Scientist: The target is a cyanobacterial PepSY domain-containing protein: MDLIRQFSYFLVGIVLMEMTFTAAIARGNDRDVTPQEQQRIVQTLNAMGCRSFDDAEYDIDKRRFEIDDAVCADGREYEIYLNSDYQVIKKEPED

The starting design is an antibody Fv, its heavy chain (HC) and light chain (LC) each numbered sequentially: VH: QVQLVQSGAELKKPGASVKLSCKASGYTDKKRNMSWVKQATGQGLEWIGEIAPRNGITYYNEKFKGRATLTADKSTSTAYMELRSLRSEDSAVYFCARNGEGFYLAIWGTGTTVTVSS VL: DIQMTQSPSSLSASVGDRVTITCKASDHIDNFLAWYQQKPGQAPRLLISGASSLQTGVPSRFSGSGTGKDYTLTISSLQPEDFATYYCQQVYSVVFTFGGGTKVEIK

The predicted pose of the binder on its target:
Amino acid sequence: MDLIRQFSYFLVGIVLMEMTFTAAIARGNDRDVTPQEQQRIVQTLNAMGCRSFDDAEYDIDKRRFEIDDAVCADGREYEIYLNSDYQVIKKEPED
Amino acid sequence: QVQLVQSGAELKKPGASVKLSCKASGYTDKKRNMSWVKQATGQGLEWIGEIAPRNGITYYNEKFKGRATLTADKSTSTAYMELRSLRSEDSAVYFCARNGEGFYLAIWGTGTTVTVSS
Amino acid sequence: DIQMTQSPSSLSASVGDRVTITCKASDHIDNFLAWYQQKPGQAPRLLISGASSLQTGVPSRFSGSGTGKDYTLTISSLQPEDFATYYCQQVYSVVFTFGGGTKVEIK
Repeated sequence: MDLIRQFSYFLVGIVLMEMTFTAAIARGNDRDVTPQEQQRIVQTLNAMGCRSFDDAEYDIDKRRFEIDDAVCADGREYEIYLNSDYQVIKKEPED
Repeated sequence: QVQLVQSGAELKKPGASVKLSCKASGYTDKKRNMSWVKQATGQGLEWIGEIAPRNGITYYNEKFKGRATLTADKSTSTAYMELRSLRSEDSAVYFCARNGEGFYLAIWGTGTTVTVSS
Repeated sequence: DIQMTQSPSSLSASVGDRVTITCKASDHIDNFLAWYQQKPGQAPRLLISGASSLQTGVPSRFSGSGTGKDYTLTISSLQPEDFATYYCQQVYSVVFTFGGGTKVEIK
């Protein structure tokens, strides 16, 4: 009886460690934005005169949105960075 | 040189739907949005909306919101406009136009005539 | 939406005249304004972008000016081929809007 309970706690501990390891790996990678995040990103970009972009991702390590190849009213392309509150951190011309 | 080839004339009855196409031929910058513009006979230009073909994001004139649907097929470089619940007031030439530098409509199709009559 | 009020709605002028068409926005549009020319039976042609930037192949007799809410298209010496309808368009707001048009007729 007692050995089975200790074995169950050991298995739960292993599962938690694997879940934590997976979460740490996921936090080390860019992730796709959600549909709700995309809607907020579009609103912010429109307010700064931009209406098209290639891709938007969230950089987990830097805690910011990264928008590639945004096309803005001057006809030029930009890489745009927003913080987690959708405030513009940086707007850089694309190479 | 980019050309916008629009679908042929349409004759429709009130209450029907129409789906117009606009294909970009030649070199095309897929980053540029495609607008749709209405012009009734002897009338001015009316912007319906635009679509970003890379991600399908759309913008609509409020007058057409709920009746017009803009879509795009990246693989065929074709934009579509569907207009539902047609009325006689929808009889017009419908242009597609693509952004050039900025958001200005630099490249225009020749238009598709839609006639709505009983 | 930003409304664009264009004047006059029509005009008649002689070859060689200076023609001025005005476009007033209901709100500031920060020079995000285009001018188009449309001849009968044709699609519109972009003449001017950014209020004042002349498009490639557009004759230098066309010019655009203005700031804030008030914009002007000028044809310095009207030619017979300038018979057309002219439209302004703002591209500042999320919903783009055209002016009502100005029909230019040659006397």

How does it sit?

Colleague: Every structure and binding effect we discuss is a computational prediction, not a measurement. The antibody surrounds target Arg51, which forms a salt bridge with HC Glu50 and touches HC Tyr59, HC Phe103 and LC Phe96. CDR-H2 reaches the target helix at Val42 and Asn46, and the stretch at Phe53 and Asp54. HC Lys31 pairs with target Glu77.

Scientist: Should LC Val94→Pro be considered a gain-of-binding mutant?

Colleague: No, it is predicted to lose binding. In CDR-L3, valine rests against target Asn46 and its backbone hydrogen-bonds to target Arg51. Proline only packs against Arg51, and HC Tyr59 loses its bond to Asn46 too. The rigid ring probably disturbs the loop's fit.

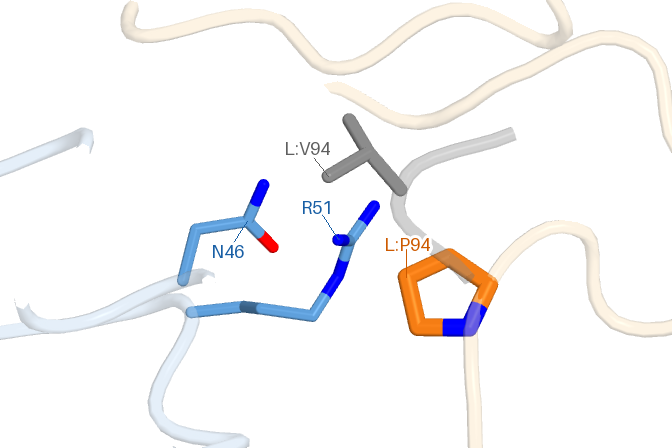
LC Val94→Pro near target Asn46 and Arg51, with the old side chain gray, the new one orange and target residues blue. Each close-up shows one of several predicted models, with close polar atoms joined by dashes; only those that persist from model to model count as bonds in the text.

Scientist: If the binder carried HC Arg32→Gln, would its binding get stronger?

Colleague: No, it is expected to weaken. This CDR-H1 arginine only grazes target Val71 and Gly75, and glutamine makes no lasting contact. Positive charge may help near this acidic surface, though no salt bridge shows it.

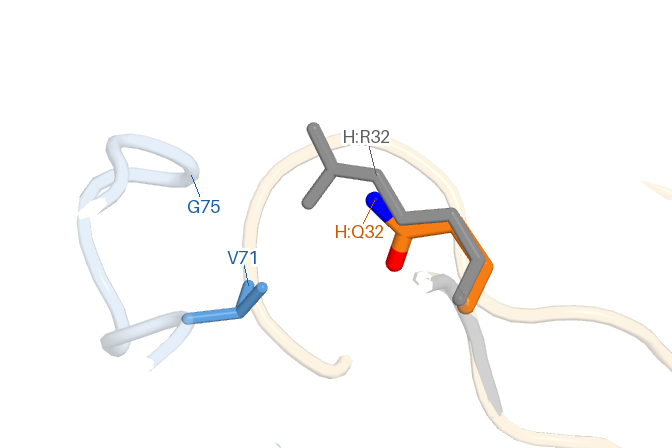
HC Arg32→Gln with target Val71 and Gly75.

Scientist: Is HC Tyr59→Asp expected to increase affinity?

Colleague: No, a large decrease is expected. The CDR-H2 tyrosine lies against target Asn46 and Arg51, hydrogen-bonding to the former and to the latter's backbone. The mutant has no reliable placement, but aspartate is presumably too short to span those partners.

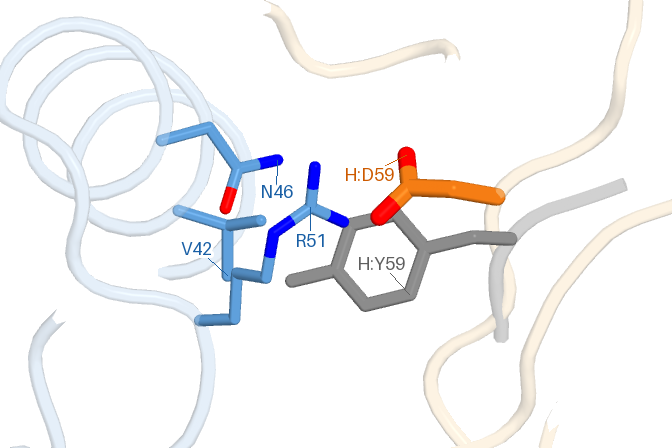
HC Tyr59→Asp with target Val42, Asn46 and Arg51.

Scientist: Does LC Ser93→Asn strengthen or weaken the complex?

Colleague: It weakens it, by prediction. Either residue at this CDR-L3 position just brushes target Arg51, and HC Phe103 even gains contact with target Val71. The contacts don't explain the loss.

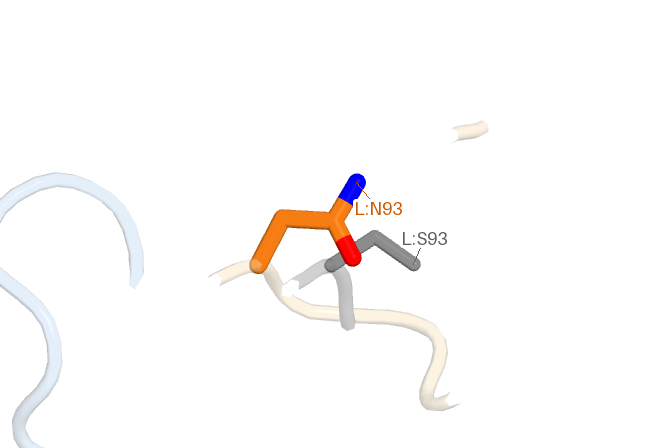
LC Ser93→Asn, with no target residue close enough to draw.

Scientist: After HC Arg32→Thr, does the binder hold the target more or less avidly?

Colleague: Far less avidly, the prediction suggests. Arginine's light touch on target Val71 and Gly75 gives way to a complex that cannot be modelled with confidence. Threonine and glutamine both remove the charge, and threonine's short, branched shape may also suit the loop poorly.

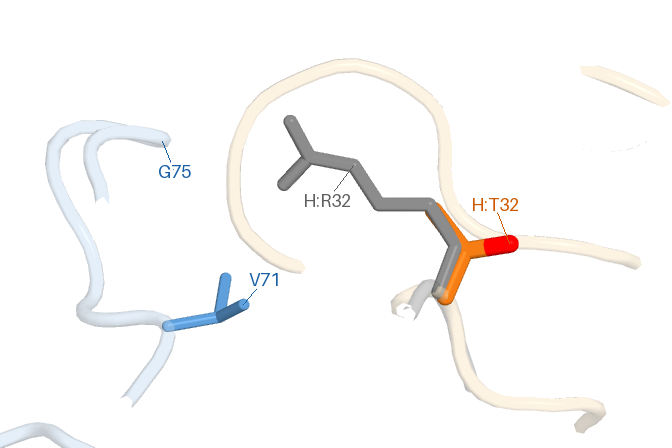
HC Arg32→Thr with target Val71 and Gly75.

Scientist: Does LC Val91→Thr compromise binding relative to the best design so far?

Colleague: No, it is a predicted improvement, and we carry it forward. Neither residue at this CDR-L3 position keeps contact with the target. Elsewhere, HC Ala52 now meets target Ser52, HC Glu101 meets target Asp74, and HC Arg54 gains a salt bridge to target Glu77. Replacing a methyl with a hydroxyl may subtly adjust how the loops sit together.

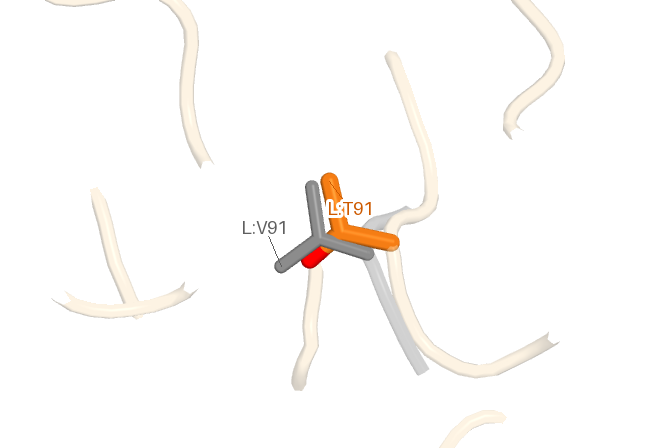
LC Val91→Thr, with no target residue close enough to draw.

Scientist: With LC Thr91 in place, should HC Phe103→Asn count as a gain-of-binding substitution?

Colleague: No, the computed loss is large. The CDR-H3 ring nestles against target Gly49, Arg51, Cys72 and Ala73, while asparagine leaves the binding geometry uncertain. A small polar amide is probably a poor cover for this largely nonpolar patch.

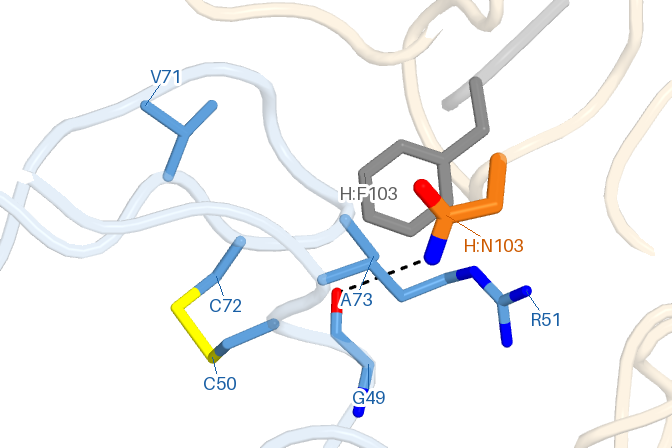
HC Phe103→Asn with target Gly49, Cys50, Arg51, Val71, Cys72 and Ala73.

Scientist: Would binding get stronger with HC Arg54→Val?

Colleague: No, it is predicted to weaken sharply. This CDR-H2 arginine hydrogen-bonds to target Ser52 and the Asp69 backbone, packs against Phe53 and Asp54, and pairs with Glu77. Valine keeps only the Asp54 contact. HC Asn33 also loses a bond to the target Arg51 backbone, and HC Asp29 ends up near the like-charged Glu77. New contacts, from HC Lys31 to target Asp69 and HC Phe103 to target Cys50, apparently cannot compensate.

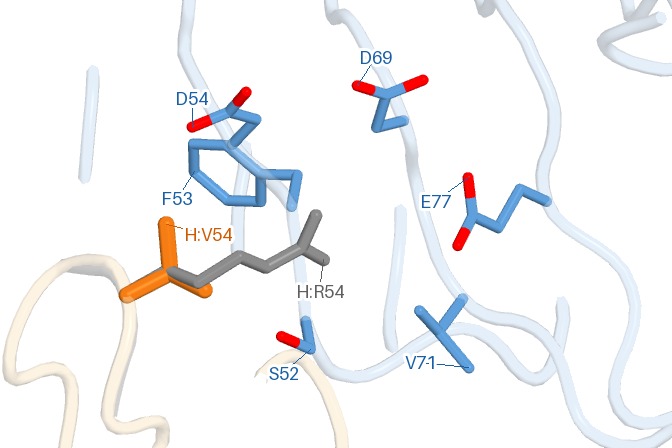
HC Arg54→Val with target Ser52, Phe53, Asp54, Asp69, Val71 and Glu77.

Scientist: Is HC Phe103→Glu expected to raise affinity?

Colleague: No, a steep drop is expected. The ring's packing around target Arg51 and Cys72 is replaced by no dependable arrangement. Glutamate could in principle pair with Arg51, but HC Glu50 already does. Together with asparagine, this suggests the site prefers nonpolar bulk.

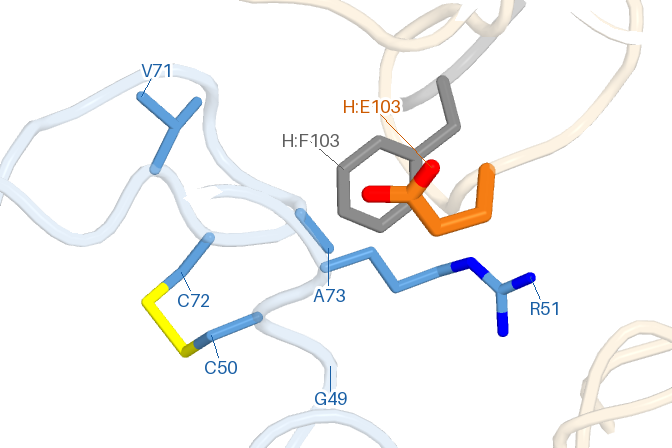
HC Phe103→Glu with target Gly49, Cys50, Arg51, Val71, Cys72 and Ala73.

Scientist: Does HC Tyr59→Trp strengthen or weaken the complex?

Colleague: It greatly weakens the modelled complex. Tryptophan still packs against target Val42, Asn46 and Arg51 and still bonds to Asn46. However, the hydrogen bond to the Arg51 backbone disappears, as does HC Ala52's contact with target Ser52. Since aspartate also fares badly, the site seems to need tyrosine's particular size and hydroxyl position.

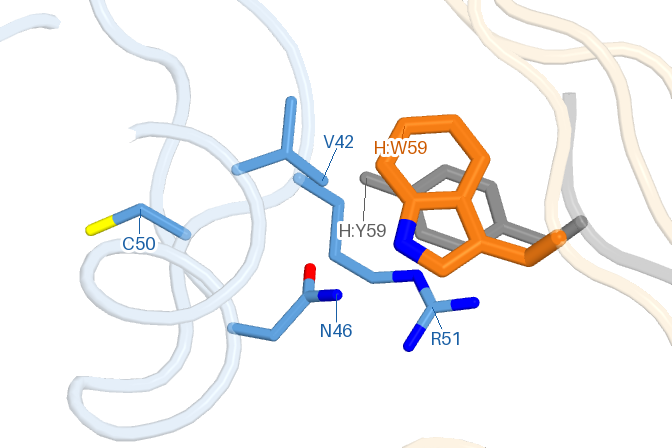
HC Tyr59→Trp with target Val42, Asn46, Cys50 and Arg51.

Scientist: After HC Ile57→Val, is binding more or less avid?

Colleague: Less avid, according to the prediction. Isoleucine in CDR-H2 spans target Gln38 and Val42 on the helix and Phe53 in the neighbouring loop. Valine, one carbon smaller, reaches only Val42, and LC Val94 loses touch with target Asn46. That extra carbon seems to fill useful space.

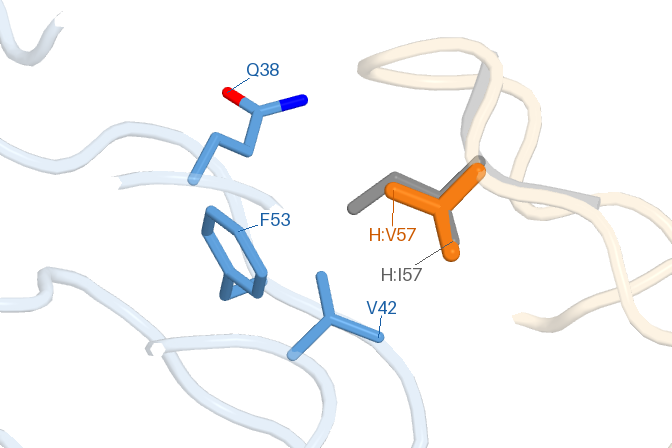
HC Ile57→Val with target Gln38, Val42 and Phe53.

Scientist: Does HC Ala106→Asp compromise binding relative to the best design so far?

Colleague: No, predicted binding improves, so it joins LC Thr91 in the design. Neither alanine nor aspartate touches the target consistently, so contacts offer no explanation. Aspartate is common at this end of CDR-H3 and might support the loop's shape.

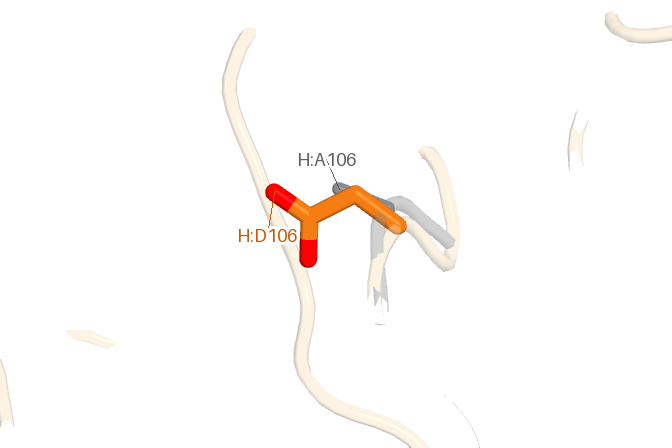
HC Ala106→Asp, with no target residue close enough to draw.

Scientist: On that background, should HC Asn55→Pro be considered a gain-of-binding mutant?

Colleague: No, it suffers a large predicted loss. The CDR-H2 asparagine hydrogen-bonds to the target Phe53 backbone, whereas proline holds no stable contact and the antibody shifts. HC Arg54 lets go of target Ser52 and Phe53, and HC Tyr59 loses its bond to target Asn46. Proline probably distorts the loop that carries them.

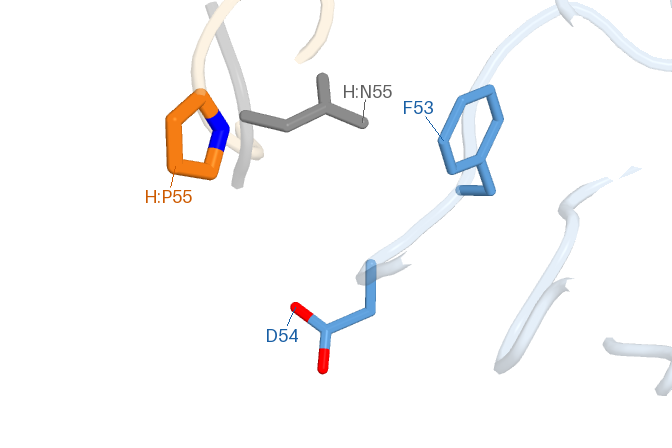
HC Asn55→Pro with target Phe53 and Asp54.

Scientist: If the binder carried HC Asn55→Leu, would it bind more strongly?

Colleague: No, computed binding stays about the same, and asparagine remains. Leucine trades the hydrogen bond for packing against target Phe53 and Asp54. That bond thus looks replaceable, which suggests proline's problem lies mainly in the backbone.

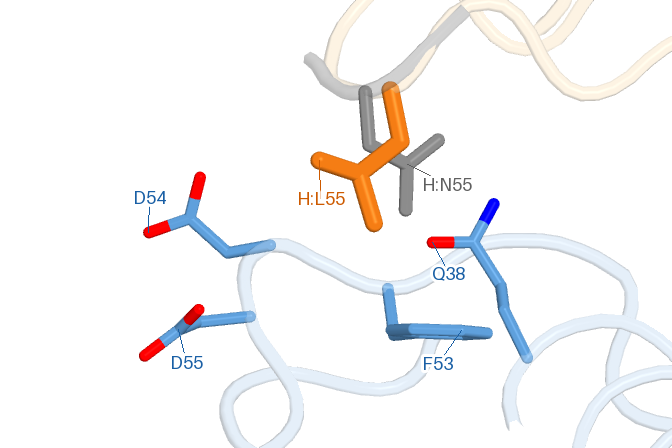
HC Asn55→Leu with target Gln38, Phe53, Asp54 and Asp55.

Scientist: Is LC Phe96→His expected to increase affinity?

Colleague: No, a decrease is expected. The CDR-L3 phenylalanine lies against target Arg51, which histidine hardly reaches. A smaller, more polar ring is likely a poorer partner for arginine's long, positively charged side chain.

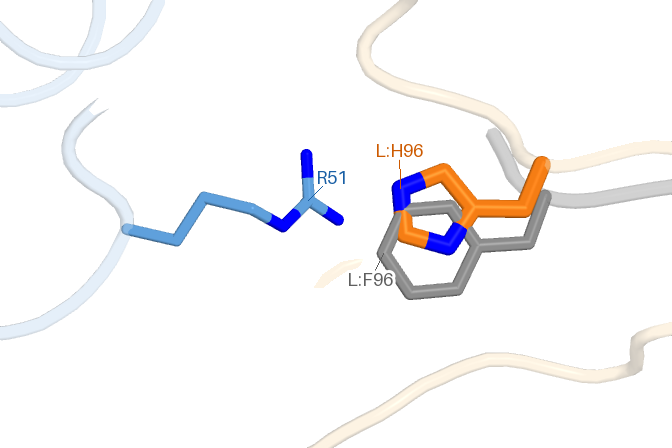
LC Phe96→His with target Arg51.

Scientist: Does HC Arg54→Ala strengthen or weaken the complex?

Colleague: It weakens it severely in the prediction. Alanine only skims target Phe53 and Asp54, without the bonds to Ser52 and the Asp69 backbone or the salt bridge to Glu77. Like valine, it lacks the reach, charge and hydrogen-bond donors that this site appears to want.

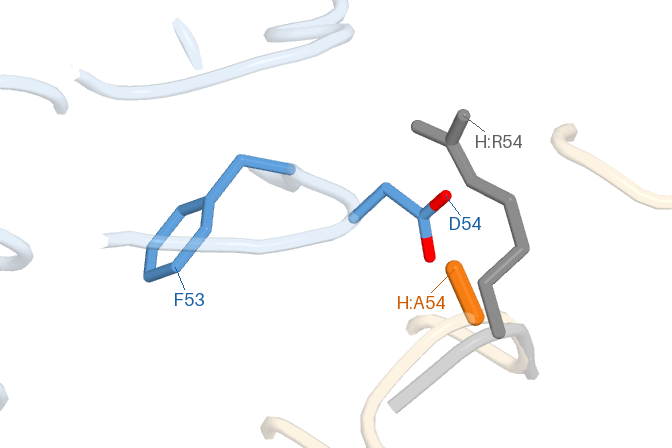
HC Arg54→Ala with target Phe53 and Asp54, the old binder laid onto the new pose.

Scientist: Which design comes out best overall?

Colleague: The one carrying LC Val91→Thr and HC Ala106→Asp. It is predicted to bind far better than the start, with moderate confidence in its interface: VH: QVQLVQSGAELKKPGASVKLSCKASGYTDKKRNMSWVKQATGQGLEWIGEIAPRNGITYYNEKFKGRATLTADKSTSTAYMELRSLRSEDSAVYFCARNGEGFYLDIWGTGTTVTVSS VL: DIQMTQSPSSLSASVGDRVTITCKASDHIDNFLAWYQQKPGQAPRLLISGASSLQTGVPSRFSGSGTGKDYTLTISSLQPEDFATYYCQQTYSVVFTFGGGTKVEIK

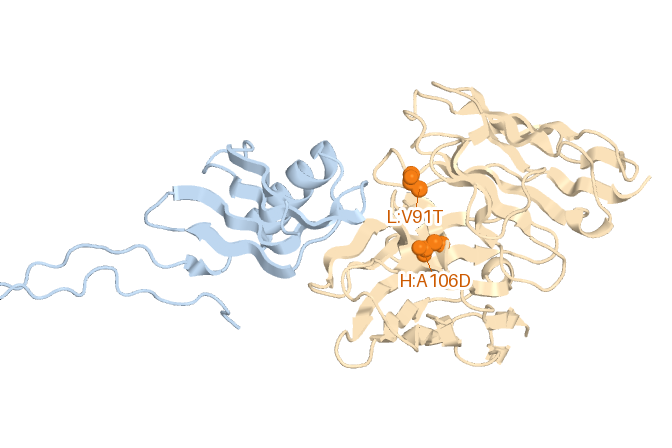
The whole final complex, with the target pale blue, the binder pale orange and side chains that differ from the start as orange spheres.

Scientist: What does this target want from a binder?

Colleague: The predictions favor enclosing target Arg51 with aromatic side chains: tyrosine at HC 59, which also bonds to the target helix, and phenylalanine at HC 103 and LC 96. HC Glu50 supplies the opposite charge, though no mutant tests it. They also favor arginine at HC 54, reaching toward target Glu77, arginine at HC 32, and isoleucine at HC 57 between the target helix and Phe53. HC 55 accepts asparagine or leucine, while LC 93 does better with serine than asparagine.

They argue against proline at HC 55 or LC 94, polar replacements for the phenylalanines, shortening either arginine or the isoleucine, and tryptophan or aspartate at HC 59. Both predicted gains, LC Thr91 and HC Asp106, come from residues without lasting target contact, so positions that may support the binding loops deserve attention too.